The starting design is a 79-residue minibinder whose second and third helices lie against an ABM domain-containing protein from Actinomycetes, mostly along the target's loops. All structures and all effects on binding described here are computed rather than measured.

Target sequence: MITRTCEATVLSGLIDQFLEFLAAAVSRFPSRYPGLLDQEILVDAGSVLYVSRWRSEADLVEYAGAHWREQPVVLPDEGRFLAKPLVVRHFTSYGLTKI

Starting design: NEELGEEEYEDMSMADRFRYLNHKSMAAVLEIREEDPDGTDPEAQRRIDYYIDLKRDYYELAEAYARLGPDARVRARVN

Here is the predicted structure of the unmutated complex.
């Protein structure tokens, strides 16, 4: 399992519109991408973190292409909201012991 | 993301070519926005709208070719 984060820096005054846009756009992903295990949107002021969890690297190649490690997926109208380039990071999960 | 050389681009699948062009169109939007941070230049806004439309088209083309799989580039070359 690979956890991907995509950080958006949103233009002043557009955060609520961006969140509505993003939520609508990513709501289609579970049916479109069988390897998408989980997704969530995290918000801190004008910073938005789209977190997605993927079954395998091959599933990330299907989603983001051969350069998935460095290249964000830029959604159709996303550019109207962004102040900065999207930043992607990837993580491997560390299991917690159940208490 | 970095500029690609001509040979690197031509070796990519069709889906990855359009992902690259989608990414470059977004980079162009951000460059224009940096030059006109207040959003007051009508010419800059027209250029932004042009690249947003291109970016949307490239995204949709990338998605269409991704459903054909990695063979799309090879099939196109043998036809």
């Amino acid at each position: 399992m690979i956890t991907r984060t995509c950080e958006a820096t949103v233009l002043s005054g557009l955060i609520d519109q961006f969140l509505e846009f993003l939520a609508a756009a990513v709501s289609r992903f579970p049916s479109r991408y069988p390897g998408l295990l989980d997704q969530e949107i995290l918000v801190d002021a004008g910073s938005v973190l789209y977190v997605s969890r993927w079954r395998s690297e091959a599933d990330l190649v299907e989603y983001a292409g051969a350069h998935w490690r460095e290249q964000p997926v830029v959604l159709p109208d996303e550019g109207r909201f962004l102040a900065k380039p999207l930043v992607v990071r990837h993580f491997t999960s560390y299991g917690l012991t159940k208490i | 993301n970095e500029e690609l050389g001509e040979e690197e681009y031509e070796d990519m699948s069709m889906a990855d070519r359009f992902r690259y062009l989608n990414h470059k169109s977004m980079a162009a939007v951000l460059e224009i926005r940096e030059e006109d941070p207040d959003g007051t230049d009508p010419e800059a806004q027209r250029r932004i709208d042009y690249y947003i439309d291109l970016k949307r088209d490239y995204y949709e083309l990338a998605e269409a070719y991704a459903r054909l799989g990695p063979d799309a580039r090879v099939r196109a070359r043998v036809n």

On the binder, helix 2 meets the target with residues from Asp16 to Arg33, and helix 3 with residues from Ile52 to Arg67. Each step makes one or two substitutions in the parent sequence, the best design so far, and is compared with it.

What happens with R33L? The binder's Arg33, in helix 2, rests against target Leu11 and hydrogen-bonds to the backbone of Gly79 and Leu82. The variant is predicted to bind far worse and is dropped. It has no reliable placement on the target, probably because leucine cannot donate hydrogen bonds to backbone carbonyls.

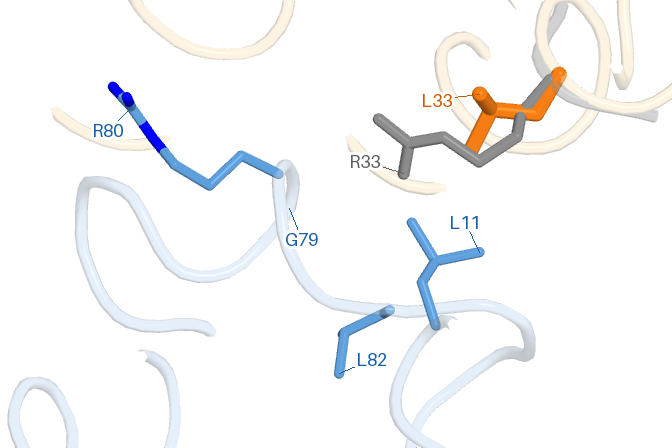
R33L laid onto the parent's pose near target Leu11, Gly79, Arg80 and Leu82, with the old side chain gray, the new one orange and target residues blue. Only one of the repeated predictions is pictured each time, with dashes for its possible hydrogen bonds; some don't hold up in repeat predictions, and the text doesn't count them.

How does M26Q fare? Met26, also in helix 2, packs against the target's Val74, Gly79 and Leu82. This substitution is predicted to be very harmful, and the parent sequence stays. The binder's position becomes uncertain. Glutamine is nearly as long as methionine and may push a polar amide into a spot with no partner for it.

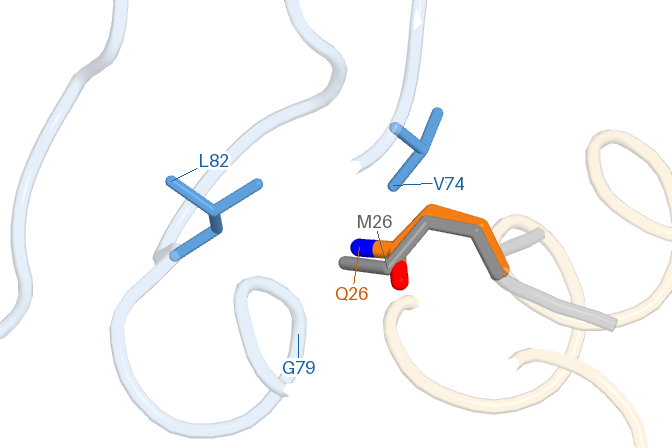
M26Q laid onto the parent's pose beside target Val74, Gly79 and Leu82.

What if N22D and R56Y are made together? Asn22 in helix 2 hydrogen-bonds to the backbone of target Val74. Arg56 in helix 3 lies on target Pro76, forms a salt bridge with Asp77 and sits near the like-charged Arg80. The pair is predicted to bind much worse and is discarded. No clear binding mode emerges. Aspartate lacks asparagine's hydrogen-bond donor and tyrosine cannot form the salt bridge, so either could be responsible.

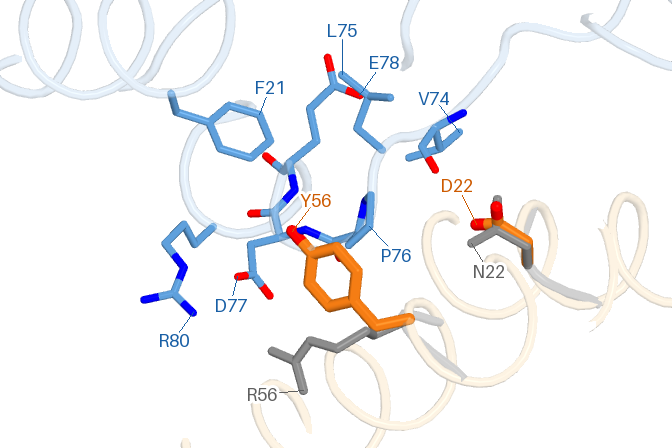
N22D and R56Y laid onto the parent's pose, with target residues including Val74, Pro76, Asp77 and Arg80.

What does I52Y do? The binder's Ile52, in helix 3, leans on target Arg80. Tyrosine is predicted to be very harmful here, so isoleucine remains. The variant does not settle convincingly on the target, perhaps because a large ring fits poorly against this loop.

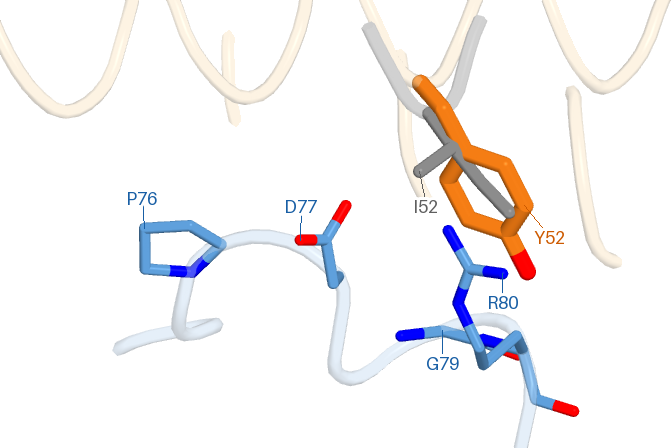
I52Y beside target Pro76, Asp77, Gly79 and Arg80.

What comes of R17Q with V74G? Neither the binder's Arg17, in helix 2, nor its own Val74, in a loop, makes steady contact with the target. The design is predicted to bind better and becomes the parent sequence.

The new residues make no steady contact either, but the interface adjusts. Binder Met12, Leu30 and Ile52 gain packing with target His67, Ala83 and Gly79, respectively. Meanwhile Met26 leaves target Val74, Leu30 leaves Leu82, and Lys55 loses its hydrogen bond to the Leu75 backbone. The benefit is presumably indirect and cannot be assigned to either substitution alone.

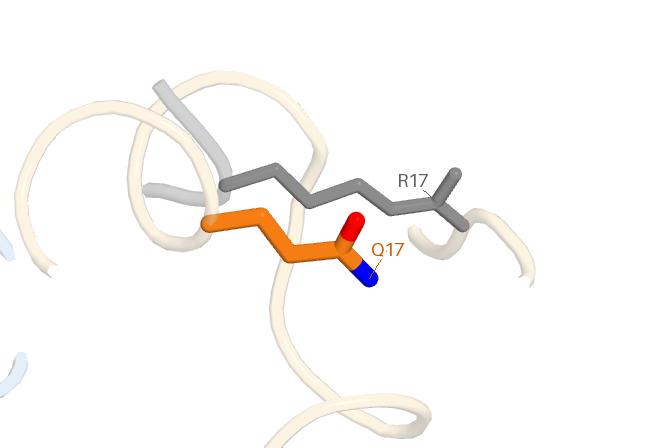
R17Q, with no target residue close enough to be drawn.

How about D16E together with I52M? Asp16 in helix 2 hydrogen-bonds to the backbone of target Ala66, while Ile52 now packs against Gly79 and Arg80. Predicted binding is far worse, and neither substitution is kept. The complex has no dependable arrangement. Glutamate may overreach the backbone partner, or flexible methionine may fit less snugly than branched isoleucine; this step cannot separate the two.

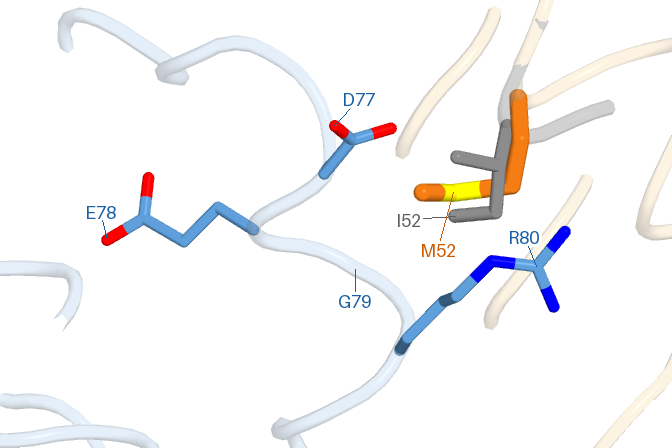
I52M near target Asp77, Glu78, Gly79 and Arg80.

Where does R19I lead? The binder's Arg19, in helix 2, lies across target Ala64 and Gly65. The substitution is predicted to be severely harmful and is set aside. With no trustworthy pose to inspect, one possibility is that this backbone-rich surface needs arginine's reach and polar tip, both of which isoleucine lacks.

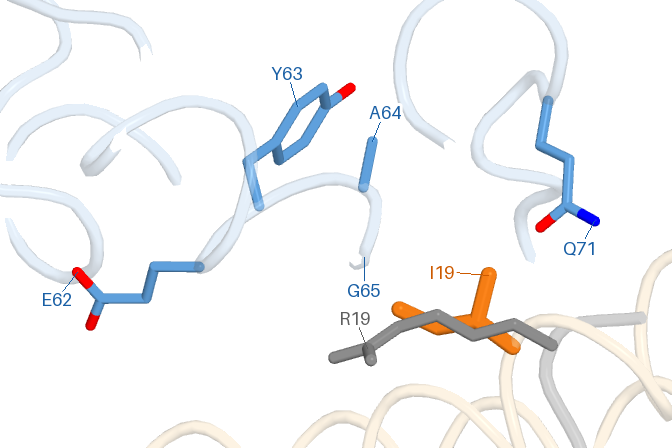
R19I with target Glu62, Tyr63, Ala64, Gly65 and Gln71.

What is the effect of R67Y? Arg67, in the binder's helix 3, sits close to another positive charge, target Arg32. The variant is predicted to bind worse, leaving the parent sequence in place.

Tyr67 finds no steady partner. Binder Met26, Leu30 and Lys55 recover the contacts they lost earlier, but Asn22 loses its hydrogen bond to target Val74 and Leu30 slips off Ala83. Those losses may outweigh any relief from charge repulsion.

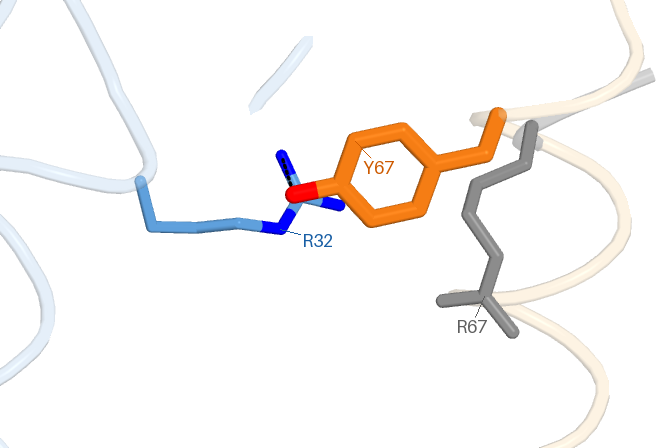
R67Y next to target Arg32.

And H23F? The binder's His23, in helix 2, packs against target Gln71 and Pro72. Phenylalanine is predicted to be helpful and is carried forward. It touches the same residues, so the contacts alone do not explain the gain. Its ring may simply sit more comfortably against the proline than histidine's does.

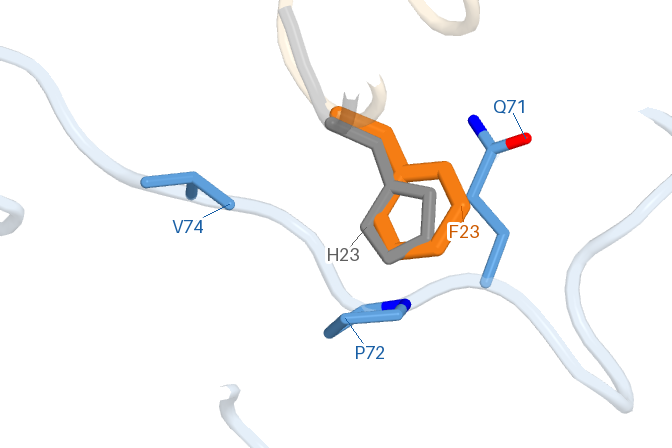
H23F beside target Gln71, Pro72 and Val74.

What follows from M26S with K55A? Met26 now packs against target Gly79 and Leu82, while Lys55 in helix 3 only grazes target Val74. Together they are predicted to bind better, giving a new parent sequence.

Ser26 rests on target Val74, and Ala55 has no steady contact. Binder Arg19 gains a hydrogen bond to the Glu62 backbone and Tyr59 reaches Val73, although Met12 leaves target His67. Smaller side chains may let the helices settle closer to the loop, which would also explain why serine is accepted where the longer glutamine is not. Neither substitution is tested alone.

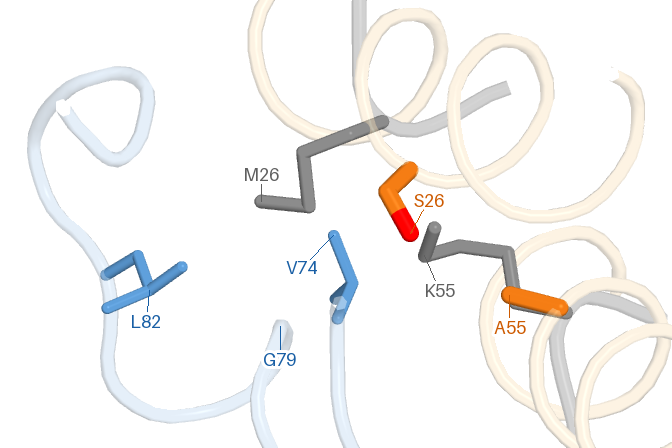
M26S and K55A near target Val74, Gly79 and Leu82.

How does the design respond to R33K? In the parent sequence, Arg33 hydrogen-bonds to the backbone of target Gly79, Arg80 and Leu82. Lysine is predicted to be harmless, but brings no gain and is not adopted. It keeps those bonds, although binder Asp53 loses a salt bridge with target Arg80. Taken with the leucine result, this suggests that the position needs a long, positively charged donor.

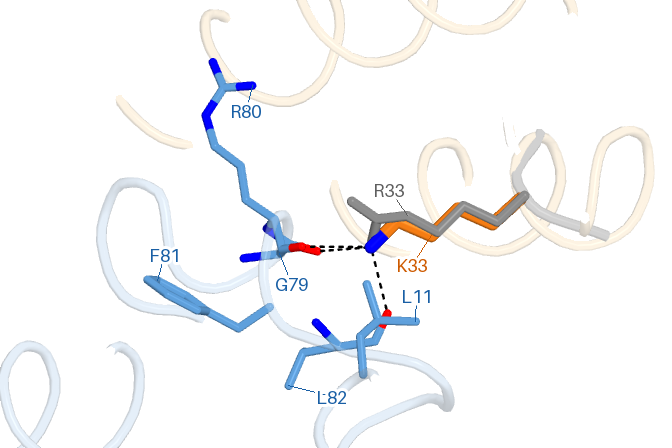
R33K with target Leu11, Gly79, Arg80, Phe81 and Leu82.

What about F23R combined with E63D? Phe23 packs against target Gln71 and Pro72. Glu63, in helix 3, forms a salt bridge with target Arg32 and a hydrogen bond with Tyr33. The variant is predicted to bind about as well as the parent sequence, which stays.

Arg23 touches only Gln71, and the shorter Asp63 keeps the salt bridge but not the bond to Tyr33. The binder's Arg19 also loses a backbone hydrogen bond to Gln71. These lost contacts appear dispensable in this combination.

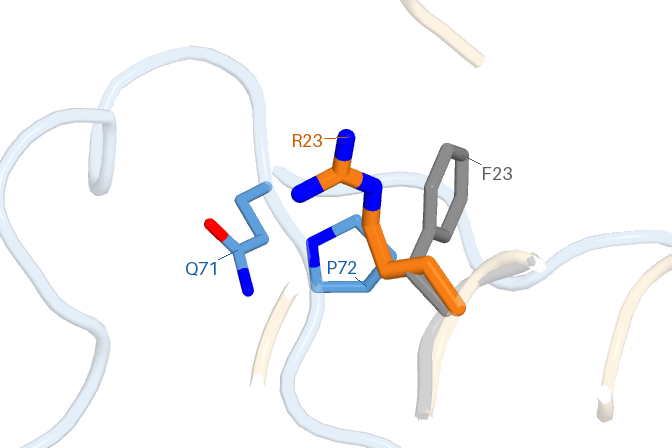
F23R beside target Gln71 and Pro72.

What do F23N and R67D do together? Phe23 again starts on target Gln71 and Pro72, and binder Arg67 near target Arg32. The pair is predicted to be harmless, with no advantage, and is not kept.

Asn23 retains the packing and adds a hydrogen bond to the Pro72 backbone, which may make up for the missing ring. Asp67 forms no steady contact, despite now being opposite in charge to Arg32. Binder Leu30 gains target Ala83, while Arg19 loses its backbone bond to Gln71.

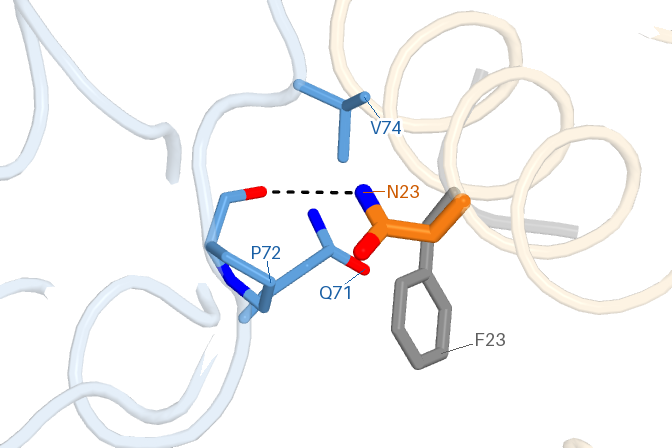
F23N near target Gln71, Pro72 and Val74.

How does F23N fare alongside L30F? Besides removing the ring that lies on target Gln71 and Pro72, this step replaces Leu30 in helix 2, which packs against target Leu82, Lys84 and Pro85. Predicted binding is about the same, so the parent sequence stands.

Asn23 touches Gln71 and bonds to the Pro72 backbone, and binder Arg19 again loses its backbone bond to Gln71. Phe30 keeps leucine's partners and adds Ala83. This patch seems to have room for a larger hydrophobic group.

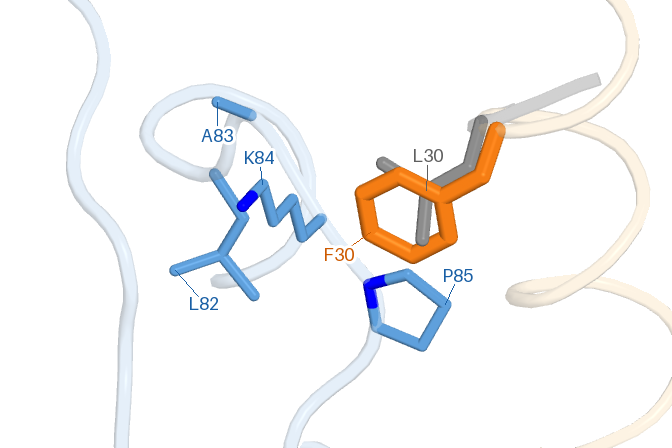
L30F against target Leu82, Ala83, Lys84 and Pro85.

What does I52Y do in the current parent sequence? Here the binder's Ile52 packs against target Gly79 and Arg80. Once more the substitution is predicted to be very harmful and is rejected.

Tyr52 keeps that packing and even hydrogen-bonds to the backbone of both residues, while binder Asp53 loses its salt bridge with Arg80. That bridge also disappears harmlessly with R33K, so the contacts do not account for the drop. The ring's bulk remains a plausible cause.

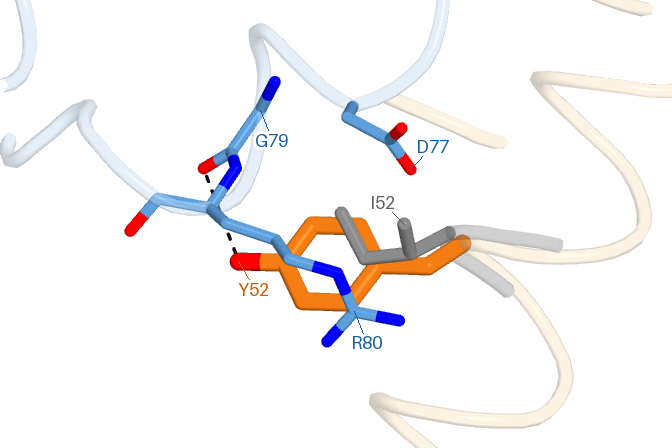
I52Y with target Asp77, Gly79 and Arg80.

What results from R19M with R33K? Arg19 lies on target Ala64 and Gly65, hydrogen-bonds to the Glu62 backbone and uses its own backbone to bond to Gln71. Arg33 holds the backbone of target Gly79, Arg80 and Leu82. This design is predicted to bind far worse and is dropped.

Lys33 keeps its bonds, but Met19 merely brushes target Tyr63, Ala64, Gln71 and Val73. The binder shifts, and both Asp53 and Arg56 move away from target Arg80. Because R33K alone is predicted to be harmless, R19M is the likely cause. Like isoleucine, methionine lacks arginine's hydrogen-bonding tip.

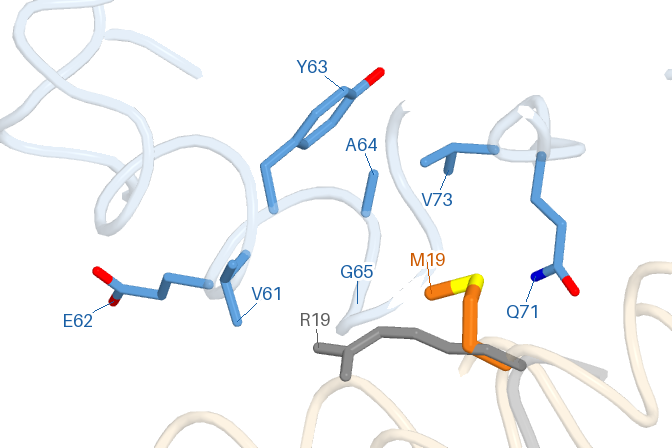
R19M among target residues including Glu62, Tyr63, Ala64, Gly65, Gln71 and Val73.

The best design overall carries R17Q, H23F, M26S, K55A and V74G. It is predicted to bind far better than the starting design, and its interface is modelled with confidence.

Final design: NEELGEEEYEDMSMADQFRYLNFKSSAAVLEIREEDPDGTDPEAQRRIDYYIDLARDYYELAEAYARLGPDARGRARVN

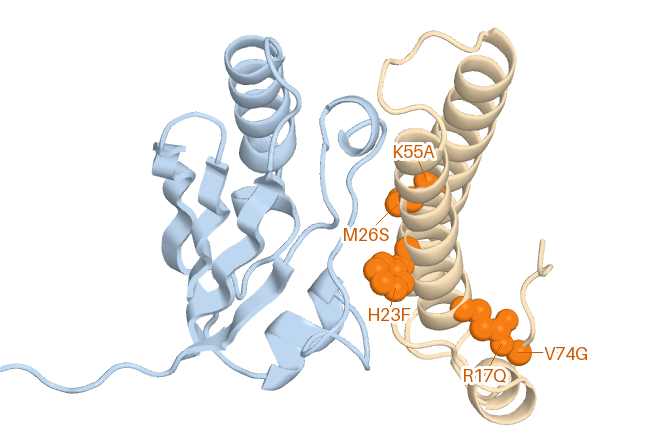
The final complex, with the target pale blue, the binder pale orange and the side chains that differ from the start as orange spheres.

Against this target, the predictions favor a binder that grips exposed backbone with long, positive side chains: arginine at position 19 for the stretch from Glu62 to Gly65, and arginine or lysine at 33 for Gly79 to Leu82. Between them, they favor phenylalanine over histidine at 23, with asparagine or arginine tolerated in the pairs tried. They also favor small residues at 26 and 55, tested together, and accept leucine or phenylalanine at 30.

On helix 3, the favored design keeps a compact isoleucine at 52, Tyr59 on target Val73, Leu75 and Pro76, and an acidic residue at 63 facing Arg32. Its Asp49 and Asp53 pair with target Arg80. Binder Asp16, Asn22 and Arg56 are prudent to keep, although each is changed only as part of a pair. The predictions argue against the nonpolar replacements tried at 19 and 33, glutamine at 26, and tyrosine at 52 or 67.